# Mutating a minibinder against a tetratricopeptide repeat protein

The target was a tetratricopeptide repeat protein from Thermodesulfobacteriota.

Target sequence: MSQSTQDIEELFLEGVRILTLRQFDEALDIFNKVLSLNPQHVKALEARAVIYIQKDEMDLAEKDIKIAIEIEPQNARLYYRLGQIYYKKKDLDKALELFTKAIDLEPMYPAAYMARSQILREKGMEEAADLELDKAVAVQRELAKSRKVVDF

Starting binder sequence: SKESKDLVAALLEELAESKSSKLYDEAIEKMKAISRKEAIERFSGYSKREHEKIKEFIDYQFEEIETILENSDDPEEAAEKLRDFDMSITS

All structures and binding effects here were computed rather than measured, and may be mistaken.

## 1. R83A

Arg83, in the binder's fourth helix, only grazed target Val16. Replacing it with alanine was predicted to weaken binding greatly, and the starting design remained the running best. The variant could not be placed reliably on the target, a result that so slight a contact did not explain.

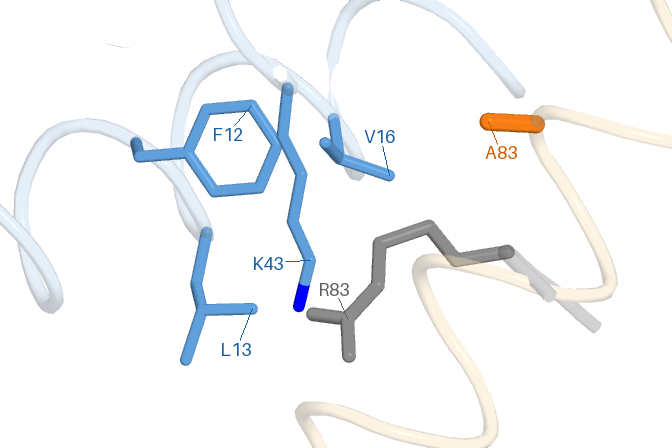
R83A beside target Phe12, Leu13, Val16 and Lys43, with the old side chain gray, the new one orange and the target's residues blue. Only one of the repeated predictions is pictured each time, with dashes for its possible hydrogen bonds; only those that persist from model to model count as bonds in the text.

## 2. L12V/T67N

Binder Leu12, in the first helix, lay against target Leu21, and binder Thr67, in the third, against target Arg147. The variant underperformed the running best in silico and was dropped. Asn67 kept its partner, but Val12 only brushed target Thr20 and Leu21. The shorter valine may have loosened the nonpolar packing, although neither mutation was tested alone.

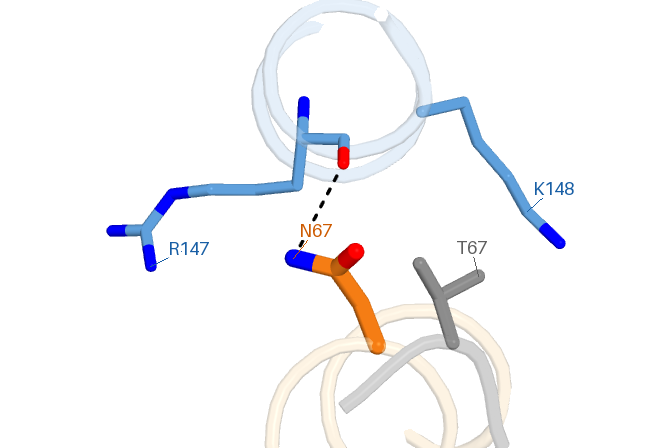
T67N beside target Arg147 and Lys148.

## 3. V8I/G45P

Val8, in the binder's first helix, touched target Thr20, while the backbone of binder Gly45, in a loop, hydrogen-bonded to target Arg121. Predicted affinity fell sharply, and neither mutation was kept. No trustworthy model of the complex emerged. Proline's rigid backbone may have distorted the loop, or the larger isoleucine may have fitted poorly.

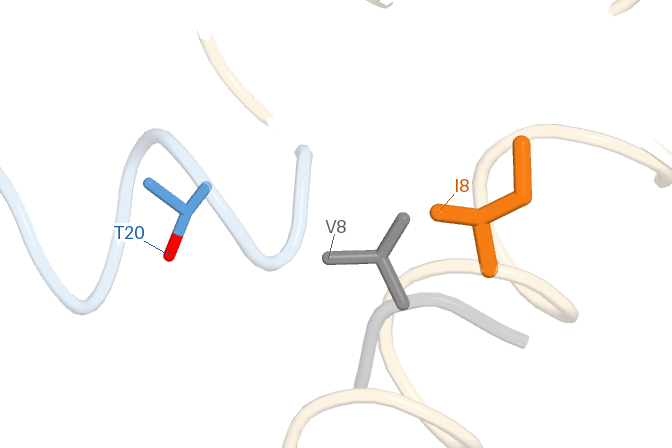
V8I beside target Thr20, with the variant laid onto the earlier design's pose.

## 4. R83A/M87L

Both mutations lay in the binder's fourth helix, where Arg83 grazed target Val16 and Met87 had no consistent partner. The pair was predicted to be tolerated, but brought no gain and was not kept. Ala83 still grazed the same valine, and Leu87 found no lasting contact. Comparison with variant 1 suggested either that leucine offset R83A or that the earlier prediction was fragile; the contacts did not settle which.

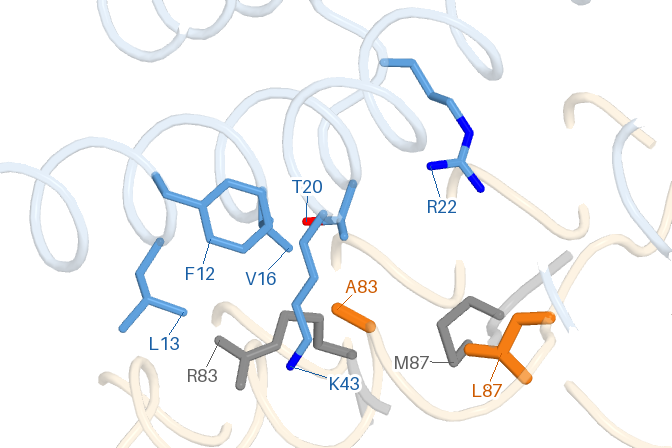
R83A/M87L near target Phe12, Leu13, Val16, Thr20, Arg22 and Lys43.

## 5. I40D/R49K

Neither Ile40, in the binder's second helix, nor Arg49, in its third, touched the target consistently. The variant outperformed the starting design in silico and became the running best. The new residues also lacked steady contacts, although binder Ala9 now met target Thr20. The contacts offered no direct explanation. An indirect effect on the binder's fold or surface charge was possible, from either mutation or both.

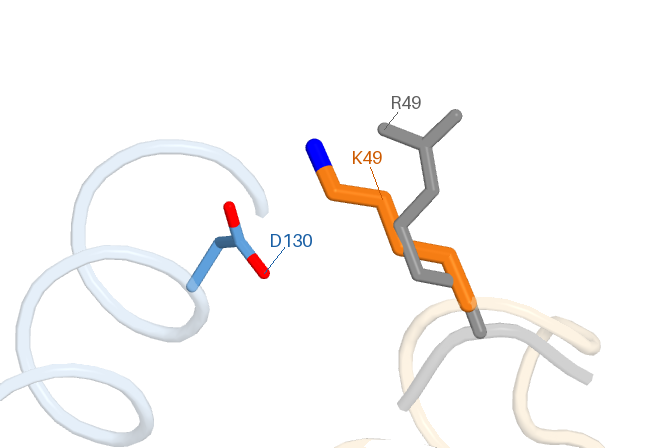
R49K near target Asp130.

## 6. F57G

Phe57, in the binder's third helix, nestled among target Pro110, Met114, Ala136, Val137 and Gln140. Glycine here was predicted to be severely damaging and was discarded. Gly57 made only faint contact with target Val137 and Gln140, while binder Phe43 picked up target Met114. Removing the whole side chain probably left this largely nonpolar patch underfilled, and glycine's flexibility may also have destabilized the helix.

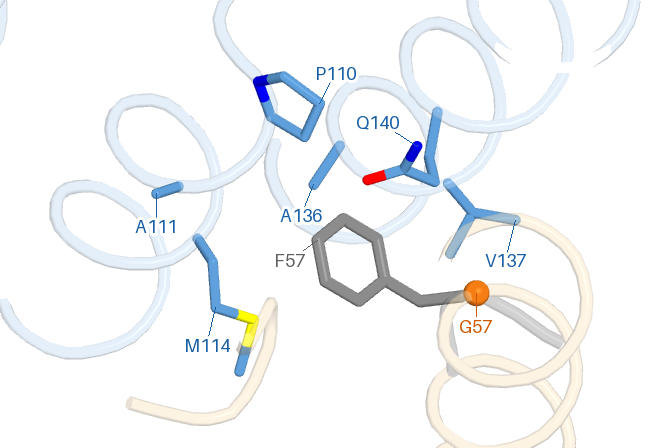
F57G among target Pro110, Ala111, Met114, Ala136, Val137 and Gln140.

## 7. N71Q

Asn71, late in the binder's third helix, just reached target Arg147. With glutamine, predicted affinity was essentially unchanged, and the running best stood. The longer amide hydrogen-bonded to that arginine's backbone, while binder Ala9 lost target Thr20. The new bond may have added little because it replaced bonds that both partners could make with water.

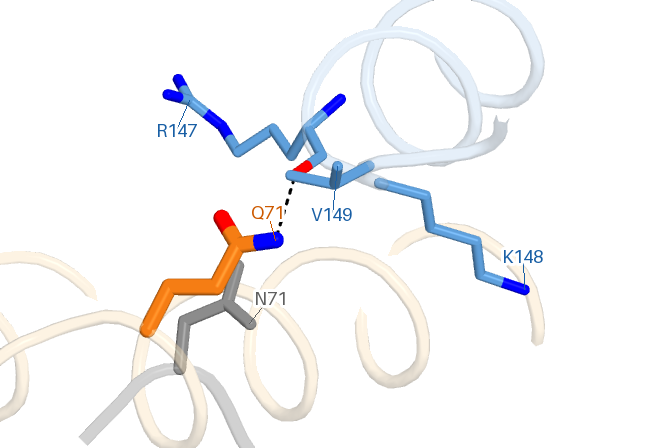
N71Q beside target Arg147, Lys148 and Val149.

## 8. R83I

In the running best, binder Arg83 rested against target Val16. Isoleucine was predicted to be tolerated, without benefit, so arginine stayed. Ile83 leaned on the same valine, and the contact between binder Ala9 and target Thr20 again disappeared. A positive charge seemed unnecessary here, as suited a nonpolar partner.

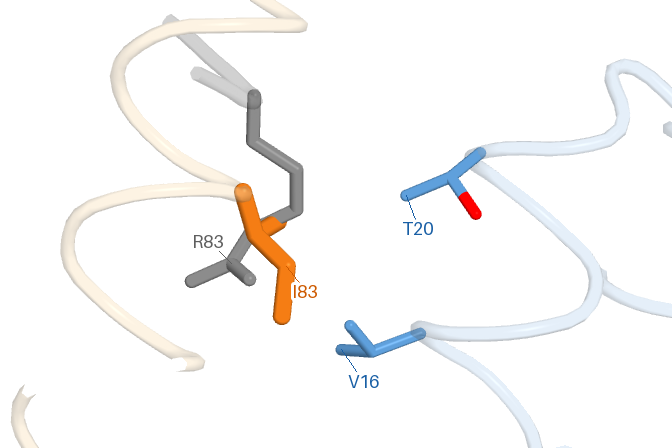
R83I beside target Val16 and Thr20.

## 9. Y60Q

Tyr60, in the binder's third helix, lay across target Val137, Gln140 and Arg141. The glutamine variant was far inferior to the running best by the score and was set aside. Its position on the target was too uncertain to assign contacts. A flexible amide probably could not replace the broad ring, which suits both valine and the carbon stems of long polar side chains.

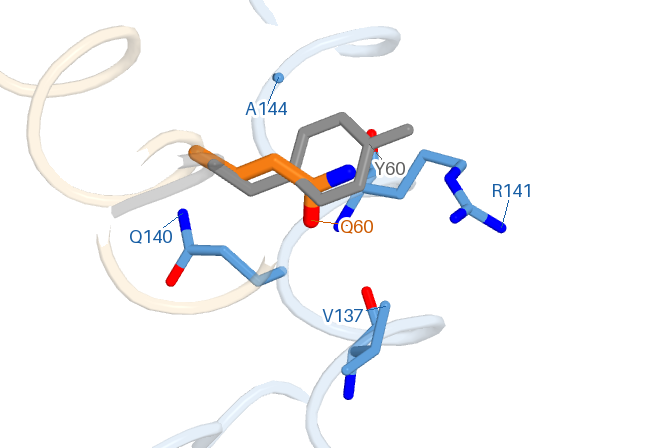
Y60Q beside target Val137, Gln140, Arg141 and Ala144.

## 10. F57V/D86W

Binder Phe57 occupied the patch around target Met114 and Val137, while Asp86, in the binder's fourth helix, skimmed target Arg22. The variant roughly matched the running best in silico and was not adopted.

Val57 retained target Ala136, Val137 and Gln140 but lost Pro110 and Met114, and Trp86 had no regular partner. Binder Phe43 and Ile54 both gained contact with target Met114. Unlike glycine, a small nonpolar side chain may have sufficed with its neighbors' help, though a contribution from D86W could not be excluded.

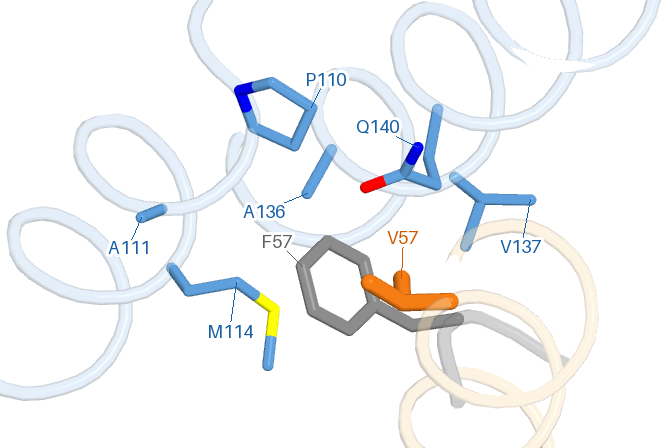
F57V among target Pro110, Ala111, Met114, Ala136, Val137 and Gln140.

## 11. Y60E/I68Q

In the binder's third helix, Tyr60 covered target Val137, Gln140 and Arg141, and binder Ile68 lightly touched target Arg147. The pair was predicted to weaken binding markedly and was dropped. Glu60 lost target Val137 but formed a salt bridge with target Arg141, as did binder Glu56; Gln68 remained marginal. Together with variant 9, this suggested that the ring's packing mattered more than charge pairing, although I68Q may have shared the cost.

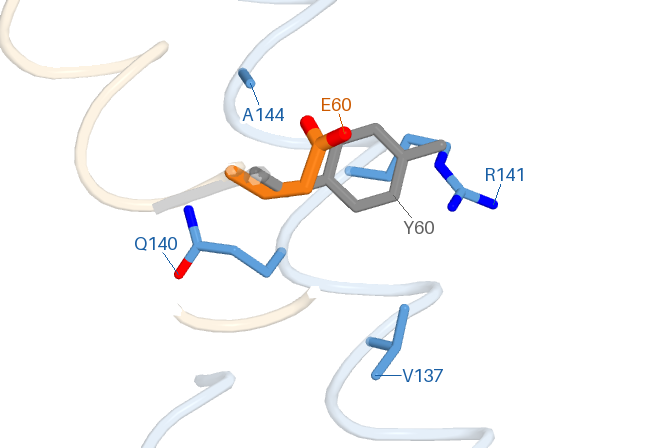
Y60E beside target Val137, Gln140, Arg141 and Ala144.

## 12. S91W

Ser91, the binder's last residue, sat in a loop and scarcely reached target Lys88. Tryptophan was predicted to be advantageous and joined I40D/R49K in the running best. Trp91 settled against target Gln84 and Tyr87, and its backbone hydrogen-bonded to target Gln54. Elsewhere, binder Phe43 gained target Met114, and binder Glu80 gained target Leu13. The large indole ring probably anchored the tail on a surface that serine was too small to cover.

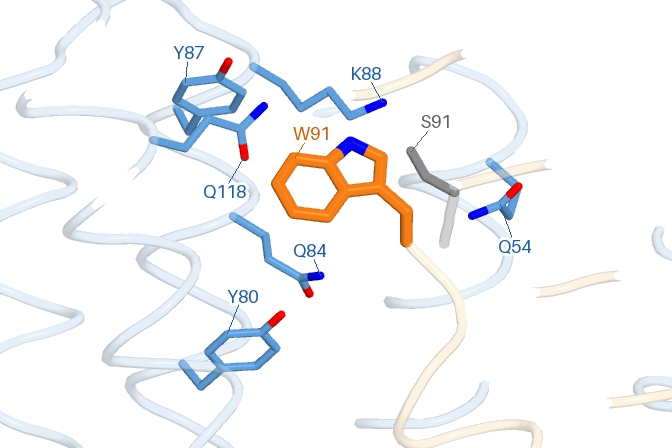
S91W near target Gln54, Gln84, Tyr87 and Lys88, with the old binder laid onto the new pose.

## 13. Y46Q/T67E

Binder Tyr46, in the loop before the third helix, rested on target Arg121, and binder Thr67 touched target Arg147 and Lys148. Predicted affinity fell far below that of the running best, and both mutations were discarded.

Gln46 hydrogen-bonded to target Arg121 and Glu67 kept both partners, but the binder shifted. Its Glu13 lost a salt bridge with target Arg17, and its Phe43 lost target Met114. The tyrosine ring may have steadied the arrangement better than a hydrogen bond could, but T67E could also have been responsible.

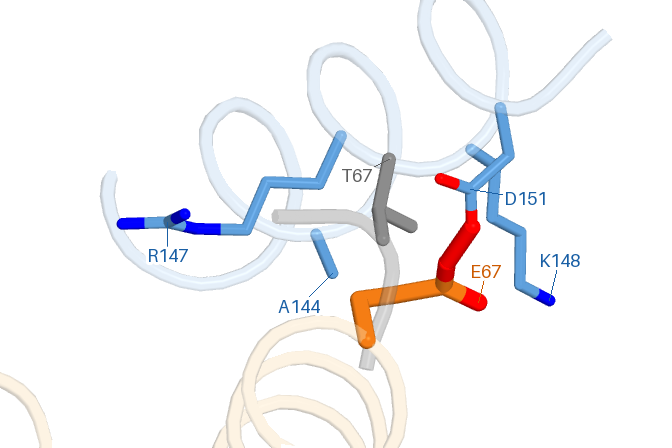
T67E beside target Ala144, Arg147, Lys148 and Asp151.

## 14. Y46D/W91P

Binder Tyr46 lay against target Arg121, and binder Trp91 engaged target Gln54, Gln84 and Tyr87. The variant underperformed heavily in silico, leaving the running best in place.

Asp46 made no stable contact. Pro91 met target Tyr87, Phe99, Ala115 and Gln118, but lacked the hydrogen bond to target Gln54. The binder shifted again, losing the same Glu13 and Phe43 contacts. Removing either aromatic ring might have caused this, and their effects could not be separated.

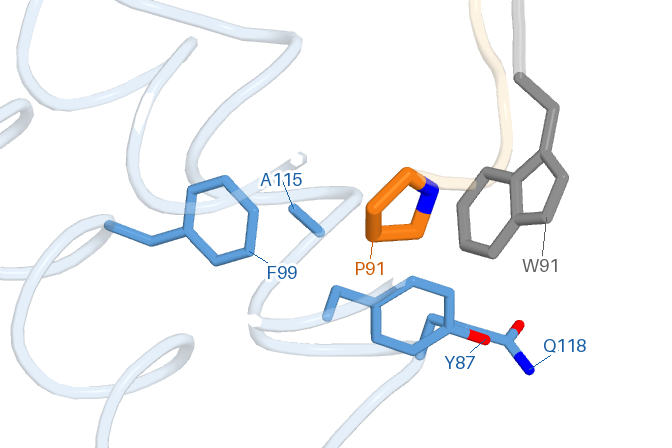
W91P near target Tyr87, Phe99, Ala115 and Gln118, with the old binder laid onto the new pose.

## 15. F43I/D84A

Phe43, in the binder's second helix, contacted target Met114 and Gln118, while Asp84, in its fourth, formed a salt bridge with target Arg77. The combination was predicted to be highly damaging and was not kept. The variant had no dependable placement on the target. Loss of the aromatic packing, the charge pair or both was a plausible cause.

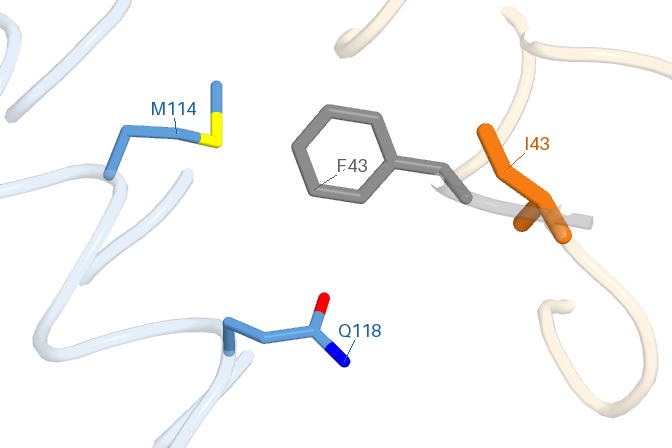
F43I beside target Met114 and Gln118.

## The resulting design

The overall best was variant 12, carrying I40D/R49K/S91W. It was far superior to the starting design by the score, and its interface was modelled with confidence.

Final binder sequence: SKESKDLVAALLEELAESKSSKLYDEAIEKMKAISRKEADERFSGYSKKEHEKIKEFIDYQFEEIETILENSDDPEEAAEKLRDFDMSITW

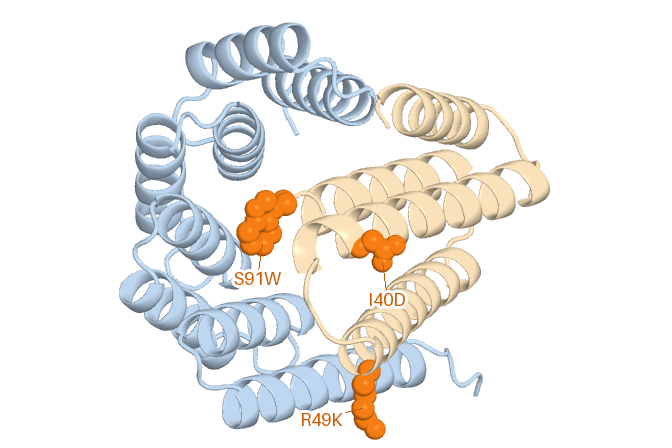
The whole final complex, with the target pale blue, the binder pale orange and the side chains that differ from the start as orange spheres.

## What the target wanted from a binder

The predictions favored a third helix with a nonpolar side chain at binder position 57 and an aromatic ring at 60, both against target Val137 and Gln140. Around them, binder Glu50, Lys53 and Glu64 formed salt bridges with target Arg121, Asp130/Asp134 and Arg147, respectively, though none was mutated. Tryptophan at binder position 91, against target Gln84 and Tyr87, was the only mutation predicted to strengthen binding on its own.

On the weaker evidence of paired mutations, the predictions also favored keeping the binder's aromatic Phe43 and Tyr46, flexible Gly45 and acidic Asp84, along with Asp40 and Lys49. They argued against glycine at binder position 57, and against trading the interface's rings for flexible polar side chains, even when a new hydrogen bond or salt bridge appeared.